The target is a phage tail protein from Alphaproteobacteria.

Target sequence: MMAGEQLGRLLLIKLGDGASPGPEVFTNLCGLKDRSFDLSANSVDTTKPSCTNPGGPVQKTSRPGIVSRTFSGSGTFVSSAAMKAFMVHVNDATVFNAQVVVPGLGTYEGSFFAANFTLDGSMEDDLQFSGSFEAADALTFTAEV

Starting minibinder sequence: SLSALVERMEREGYSAKEIARELIERLEFLADRISEDPDLSQLFAFAVEGFADTEEMEEAGLLSPEEIEEANERILDALKYIVEQLQ

The structures described here, and the binding outcomes drawn from them, are computed rather than measured.

## Mutant 1

Problem: Binder residues Glu67 and Ala78 lie in helix 4, with unknown contacts because the starting design cannot be placed reliably on the target. What does Glu67Leu+Ala78Met do to complex formation?

Solution: Complex formation is predicted to be disfavoured, so the starting design stays. The mutant's placement is also uncertain, and the effects of the two replacements cannot be separated.

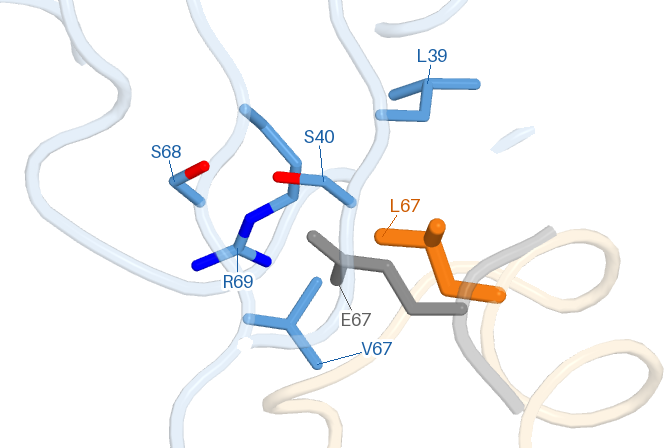
Glu67Leu, with the old binder laid onto the new pose, shows the old side chain in gray, the new one in orange and target Leu39, Ser40, Val67, Ser68 and Arg69 in blue. In every panel, a dashed line is a polar contact in that particular model; the text follows the consensus of the predictions, so the two can differ.

## Mutant 2

Problem: How does Ala78Leu alone, which enlarges a helix 4 side chain with no known partner, alter the binder's interaction with the target?

Solution: The predicted interaction is diminished, and the replacement is dropped. There are no dependable contacts to explain why.

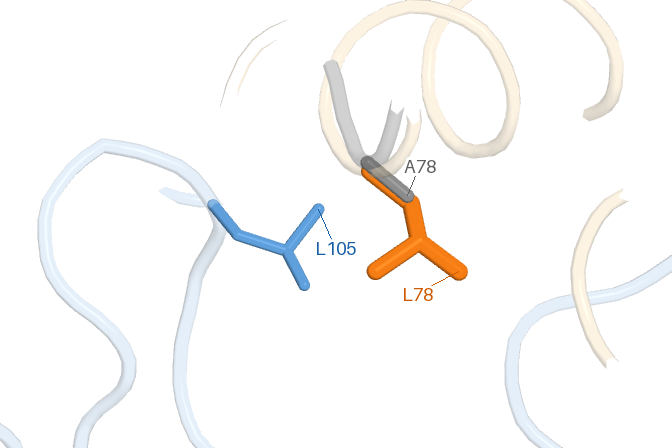
Ala78Leu is shown with target Leu105, the old binder overlaid on the new pose.

## Mutant 3

Problem: Binder Ala71, also in helix 4, has no established contacts. Does Ala71Tyr strengthen binding?

Solution: No, binding is predicted to get weaker than in the starting design, which is kept. The added aromatic ring yields no settled binding arrangement, leaving the cause open.

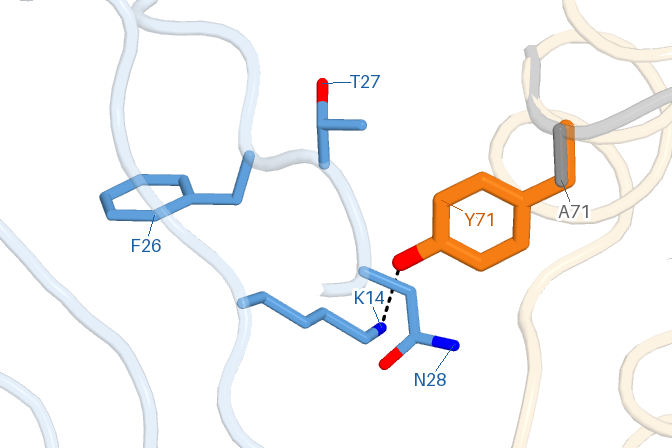
Ala71Tyr is shown with target Lys14, Phe26, Thr27 and Asn28, the old binder overlaid on the new pose.

## Mutant 4

Problem: Arg74Val trades a long, positive helix 4 side chain, its partners still undefined, for a short, branched one. Will the binder engage the target more strongly?

Solution: No, it is expected to engage less strongly, and Arg74 stays. Valine generally suits helices less well than arginine, which may contribute, but neither complex is certain enough to tell.

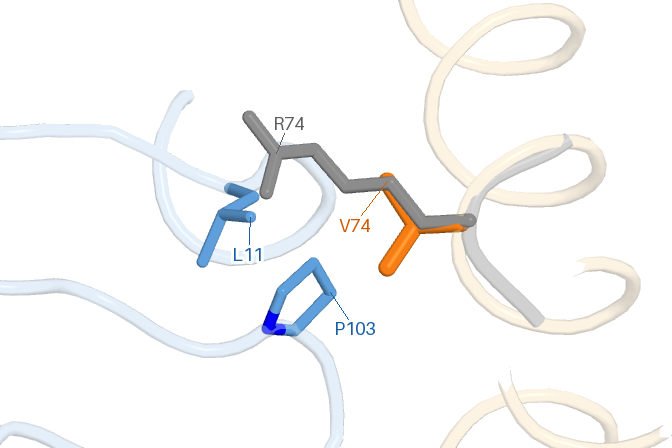
Arg74Val is shown with target Leu11 and Pro103, the old binder overlaid on the new pose.

## Mutant 5

Problem: Glu49 and Gly50 sit in binder helix 3, where no contacts can yet be assigned. Is Glu49Arg+Gly50Asn a help, a hindrance or neither?

Solution: It is a predicted hindrance, so the starting design remains the best design so far. The pair reverses one charge and adds a polar side chain, but without a trustworthy complex neither change can be singled out.

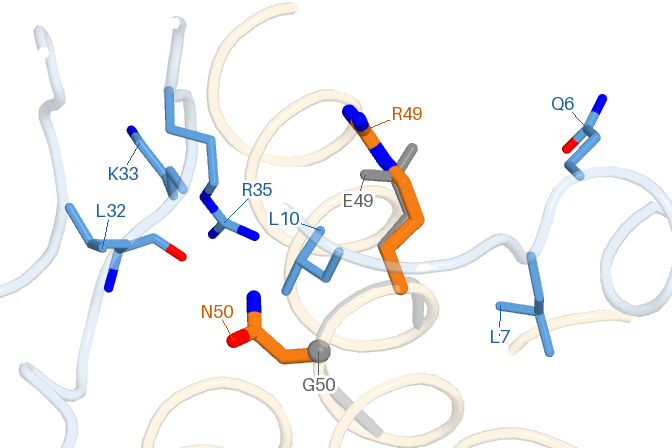
Glu49Arg+Gly50Asn is shown with target Gln6, Leu7, Leu10, Leu32, Lys33 and Arg35, the old binder overlaid on the new pose.

## Mutant 6

Problem: Asp77Gly removes an acidic side chain, with no known partner, from binder helix 4. What happens to complex formation?

Solution: Complex formation is predicted to be favoured, and this becomes the best design so far. The binder now has a credible placement, with Gly77 just grazing target Pro23. Removing the side chain may let the helix approach this target loop, and losing the charge may ease repulsion from target Glu24.

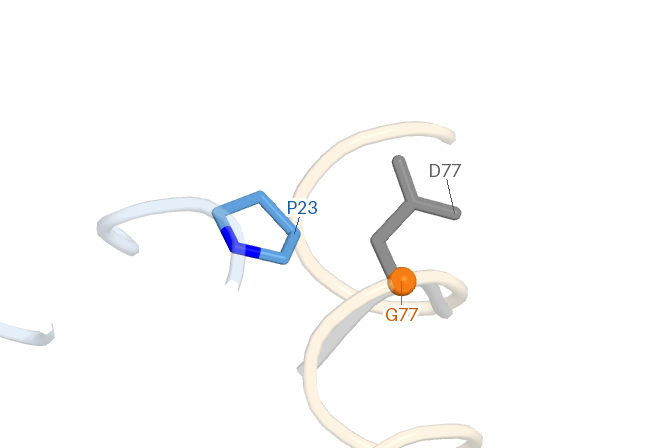
Asp77Gly is shown with target Pro23.

## Mutant 7

Problem: In the design carrying Gly77, Ile75 of binder helix 4 rests against target Val25. How does Ile75Trp alter the interaction?

Solution: The modelled interaction is greatly diminished, and Ile75 is retained. The mutant no longer settles reliably on the target. The large indole probably cannot fit where isoleucine makes a compact hydrophobic contact.

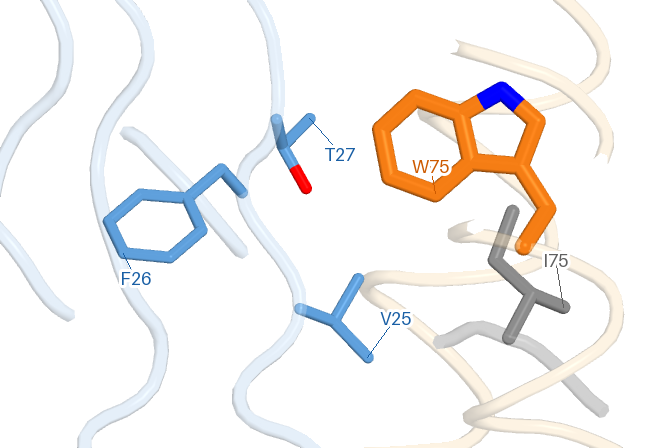
Ile75Trp is shown with target Val25, Phe26 and Thr27.

## Mutant 8

Problem: Met57 in binder helix 3 lies against the target strand residues Leu12 and Asn28. Does Met57Asp strengthen binding?

Solution: Yes, predicted binding is much stronger, and Asp57 joins Gly77 in the best design so far. The aspartate forms a salt bridge with target Lys14 and a hydrogen bond to target Asn28. Elsewhere, binder Glu49 gains contact with target Thr27, and binder Leu62 with target Leu12 and Pro103. A carboxylate seems to suit the lysine and asparagine better than methionine does, while the target's leucine finds another nonpolar partner.

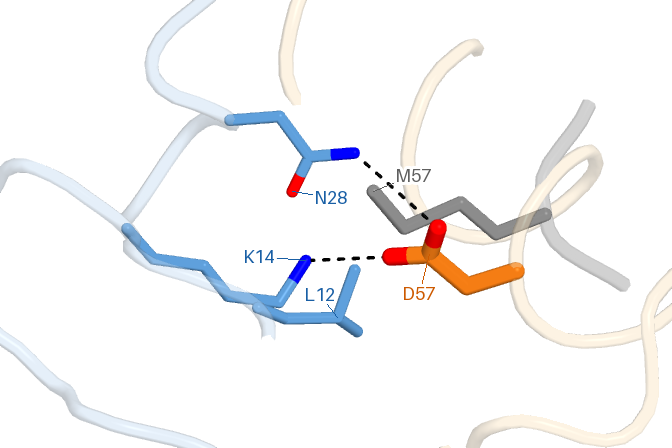
Met57Asp is shown with target Leu12, Lys14 and Asn28.

## Mutant 9

Problem: Binder Leu43 in helix 3 only brushes target Asp17 and Ala19, while binder Ala78 in helix 4 skims target Pro23 and Val25. Will Leu43Arg+Ala78Ser let the binder engage more strongly?

Solution: Yes, stronger engagement is predicted, and both replacements are carried forward. Arg43 lies against target Ala19 and hydrogen bonds to the backbone of target Pro21, while Ser78 keeps alanine's faint contacts. Binder Gln42 also gains a hydrogen bond to the backbone of target Asp17, and binder Phe46 meets target Val25. Arginine's reach and polar tip plausibly suit this loop, but the gain can only be credited to the pair.

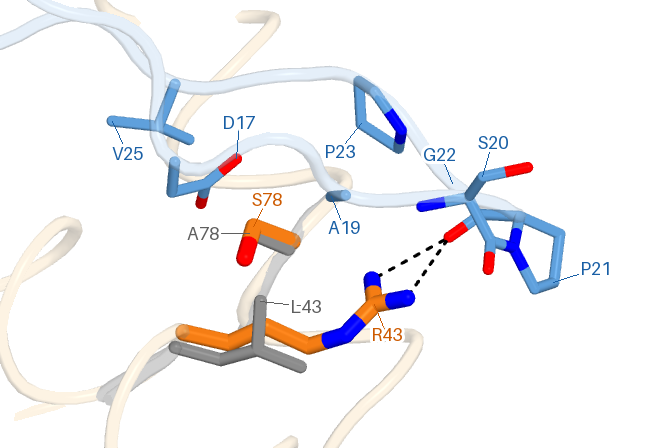
Leu43Arg+Ala78Ser is shown with target Asp17, Ala19 through Pro23, and Val25.

## Mutant 10

Problem: Gln42 in binder helix 3 hydrogen bonds to the backbone of target Asp17. Does Gln42Leu help, hinder or do neither?

Solution: Neither, really: predicted binding is about the same, and Gln42 stays. Leucine makes only glancing contact with target Asp17 and Ala85. Binder Phe46 loses its contact with target Ala81, as does binder Glu49 with target Ser80. These contacts and the glutamine's hydrogen bond appear dispensable.

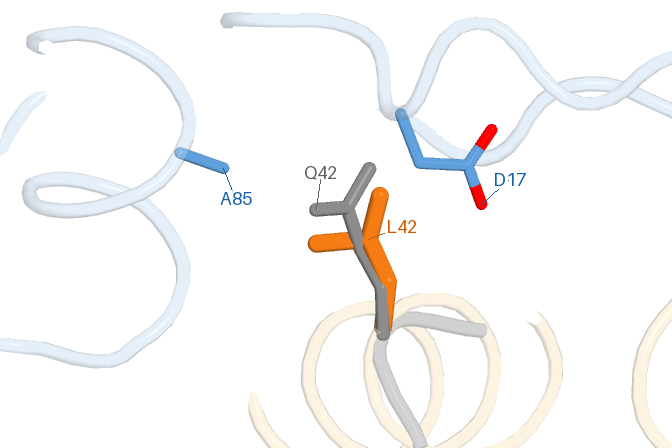
Gln42Leu is shown with target Asp17 and Ala85.

## Mutant 11

Problem: Phe46 in binder helix 3 nestles among target Gly16, Asp17, Val25, Thr27, Ala81, Ala82 and Ala85. What does Phe46Ala do to complex formation?

Solution: Complex formation is predicted to be strongly disfavoured, so Phe46 is kept. The mutant has no dependable placement. The ring probably fills a hollow lined by small target residues, which alanine's methyl group would leave mostly empty.

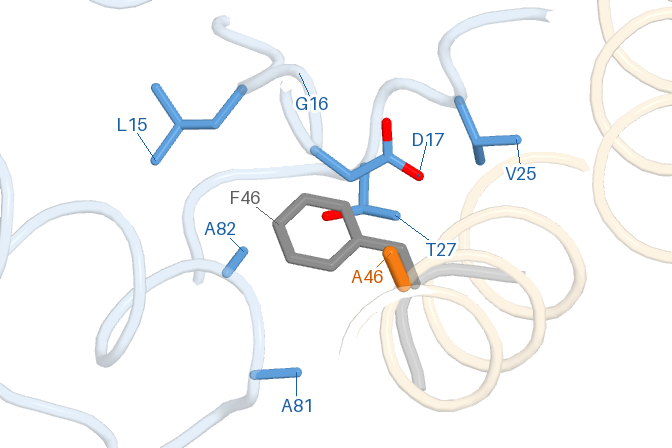
Phe46Ala, laid onto the earlier design's pose, is shown with target Leu15, Gly16, Asp17, Val25, Thr27, Ala81 and Ala82.

## Mutant 12

Problem: Neither Ser41 nor Ala60, both in binder helix 3, touches the target consistently. How does Ser41Lys+Ala60Gln alter the interaction?

Solution: It leaves the computed interaction essentially unaltered and is not adopted. Lys41 and Gln60 find no lasting partners either, which probably explains why the longer polar side chains matter so little.

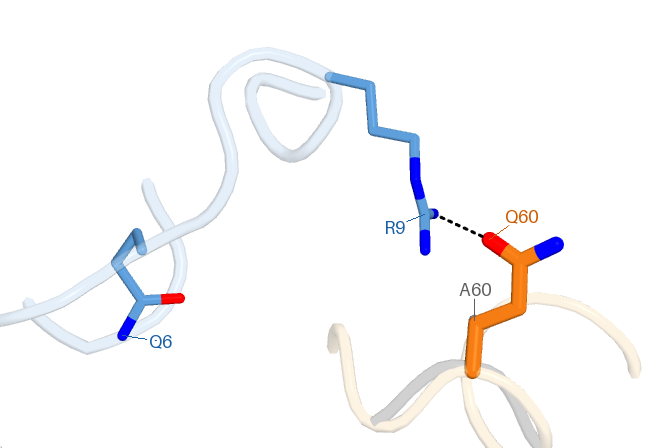
Ala60Gln is shown with target Gln6 and Arg9.

## Mutant 13

Problem: Gly50 in binder helix 3 lightly touches target Phe26 and Thr27. Does Gly50Thr strengthen binding?

Solution: No, predicted binding gets weaker, and Gly50 stays. Thr50 presses against target Val25 and Thr27, and both it and binder Asp53 hydrogen bond to that threonine. However, binder Phe46 loses target Val25, binder Glu49 loses target Thr27, and the salt bridge from binder Asp57 to target Lys14 breaks. The added side chain may act as a wedge, gaining local contacts at the cost of more useful ones along the helix.

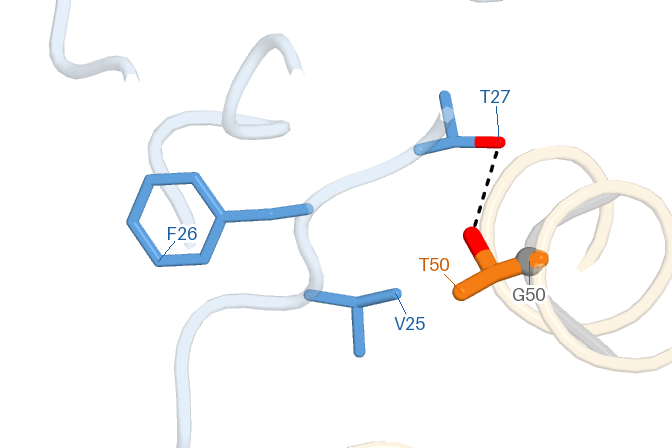
Gly50Thr is shown with target Val25, Phe26 and Thr27.

## Mutant 14

Problem: Phe46Arg puts a long, charged side chain in place of the binder ring that sits among target Val25, Thr27, Ala81 and their neighbours. Will the binder engage more strongly?

Solution: No, it is predicted to engage far less strongly, and Phe46 remains. No convincing complex emerges. Size alone seems insufficient here, since burying a charge in this largely nonpolar patch would be costly, even with target Asp17 nearby.

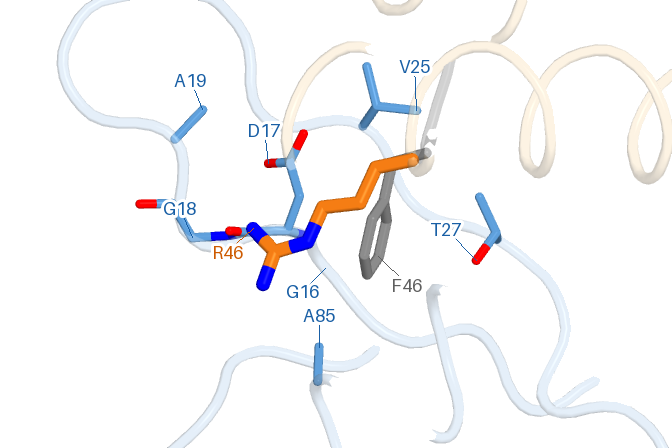
Phe46Arg, laid onto the earlier design's pose, is shown with target Gly16 through Ala19, Val25, Thr27 and Ala85.

## Mutant 15

Problem: In binder helix 3, Ala47 grazes target Val25 and Ala60 has no regular partner. What is the verdict on Ala47Met+Ala60His: help, hindrance or neither?

Solution: The pair is a hindrance to predicted binding and is set aside. Neither new side chain holds a contact, yet the interface shifts. Binder Arg43 gains a hydrogen bond to the backbone of target Gly22 but leaves target Ala19, and binder Phe46 trades target Ala81 for Phe26. Binder Leu63 meets target Val101, while binder Gln42 loses its bond to target Asp17. Extra bulk at position 47 may nudge the helix, though neither replacement is tested alone.

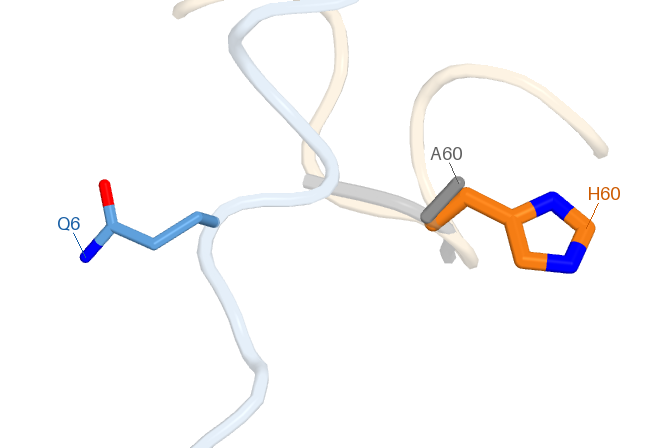
Ala60His is shown with target Gln6.

## Mutant 16

Problem: Glu49 in binder helix 3 contacts target Thr27, Ser80 and Ala81, and hydrogen bonds to the backbone of target Ala81 and Ala82. How does complex formation respond to Glu49Asp?

Solution: Complex formation is predicted to be largely unaffected, and Glu49 is retained. The shorter Asp49 only just reaches target Thr27 and Ala81 and lacks those hydrogen bonds. The preserved charge may be enough, or the bonds may add little; the contacts do not settle which.

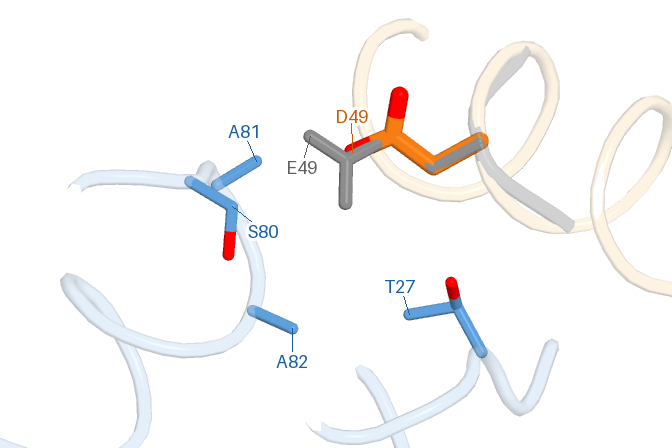
Glu49Asp is shown with target Thr27, Ser80, Ala81 and Ala82.

## Mutant 17

Problem: In binder helix 4, Arg74 lies against target Pro23 and Phe26, hydrogen bonds to the backbone of target Glu24 and forms a salt bridge with target Glu109. Binder Gly77 brushes the same proline. How does Arg74Tyr+Gly77Tyr alter the interaction?

Solution: The predicted interaction is sharply diminished, and neither replacement is kept. Both tyrosines rest on target Pro23, but arginine's other contacts vanish. Binder Arg43 and Tyr81 lose their holds on target Pro21, and binder Phe46 loses target Val25. Lost charge pairing, crowding of the loop by two rings, or both could be responsible.

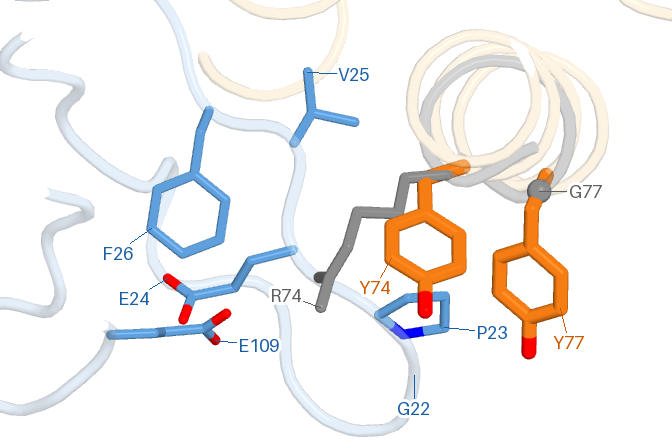
Arg74Tyr+Gly77Tyr is shown with target Gly22 through Phe26, and Glu109.

## Mutant 18

Problem: The ring of binder Phe46 spans target loop, strand and helix residues, including Val25, Thr27 and Ala82. Does Phe46Pro strengthen binding?

Solution: No, modelled binding gets far weaker, and Phe46 again stays. The binder cannot be positioned with confidence. As with alanine and arginine, losing the aromatic packing is the likely cause, and proline may also distort helix 3.

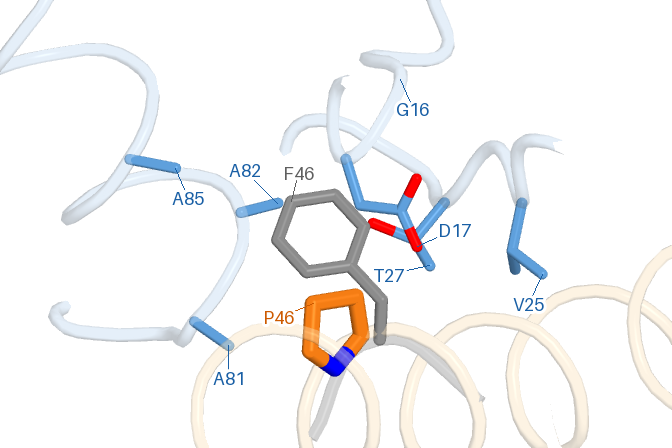
Phe46Pro, laid onto the earlier design's pose, is shown with target Gly16, Asp17, Val25, Thr27, Ala81, Ala82 and Ala85.

## Mutant 19

Problem: Ala60 in binder helix 3 makes no persistent contact with the target. Will Ala60Met let the binder engage more strongly?

Solution: No, it is expected to engage about as strongly, so Ala60 stays. Met60 reaches target Leu7, while binder Asp57 loses contact with target Leu12. These changes may cancel out, or both may be too minor to matter.

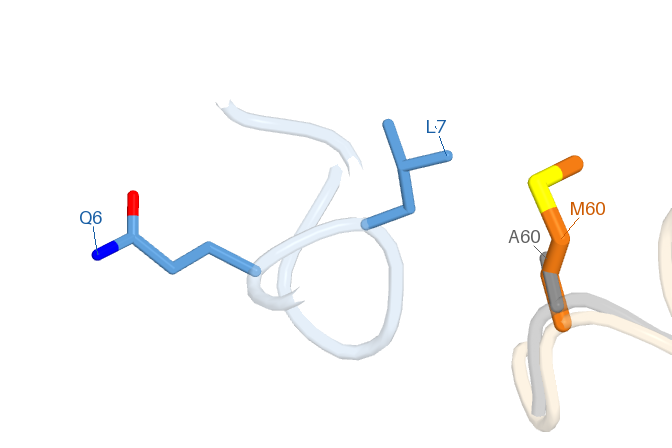
Ala60Met is shown with target Gln6 and Leu7.

## What the predictions favour

The best design overall carries Leu43Arg+Met57Asp+Asp77Gly+Ala78Ser. It ranks far above the starting design in predicted binding, and its interface is modelled with confidence.

Final sequence: SLSALVERMEREGYSAKEIARELIERLEFLADRISEDPDLSQRFAFAVEGFADTEEDEEAGLLSPEEIEEANERILGSLKYIVEQLQ

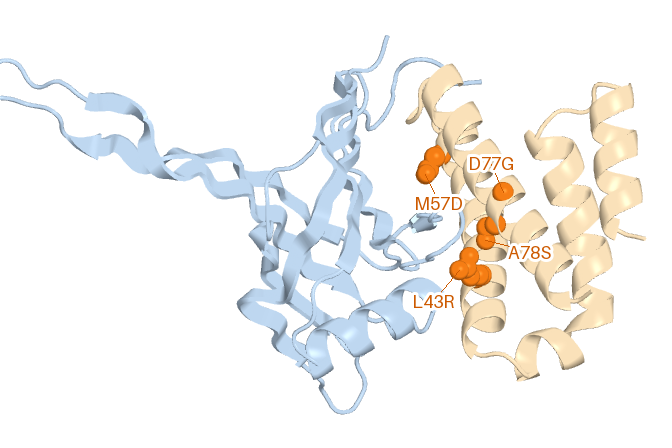
The whole final complex is shown with the target in pale blue, the binder in pale orange and the side chains that differ from the start as orange spheres.

The predictions favour a binder that meets this target mainly through helices 3 and 4. On helix 3, they call for an aromatic ring, Phe46, against the patch around target Val25, Thr27, Ala81, Ala82 and Ala85, and a short acidic side chain, Asp57, beside target Lys14 and Asn28. Binder Arg43, which reaches the target backbone at Pro21, is favoured together with Ser78.

On helix 4, they favour the compact, hydrophobic Ile75 against target Val25 and the minimal Gly77 beside target Pro23. Binder Arg74 appears well suited to both packing on that loop and pairing with target Glu109. Binder positions 41, 42, 49 and 60 are more forgiving: Gln42Leu, Glu49Asp, Ala60Met and Ser41Lys+Ala60Gln each leave predicted binding about the same.

The predictions argue most strongly against alanine, arginine or proline at binder position 46, tryptophan at 75, and paired tyrosines at 74 and 77. They also favour glycine over threonine at 50, where new contacts seem not to repay the disturbance to the rest of the interface.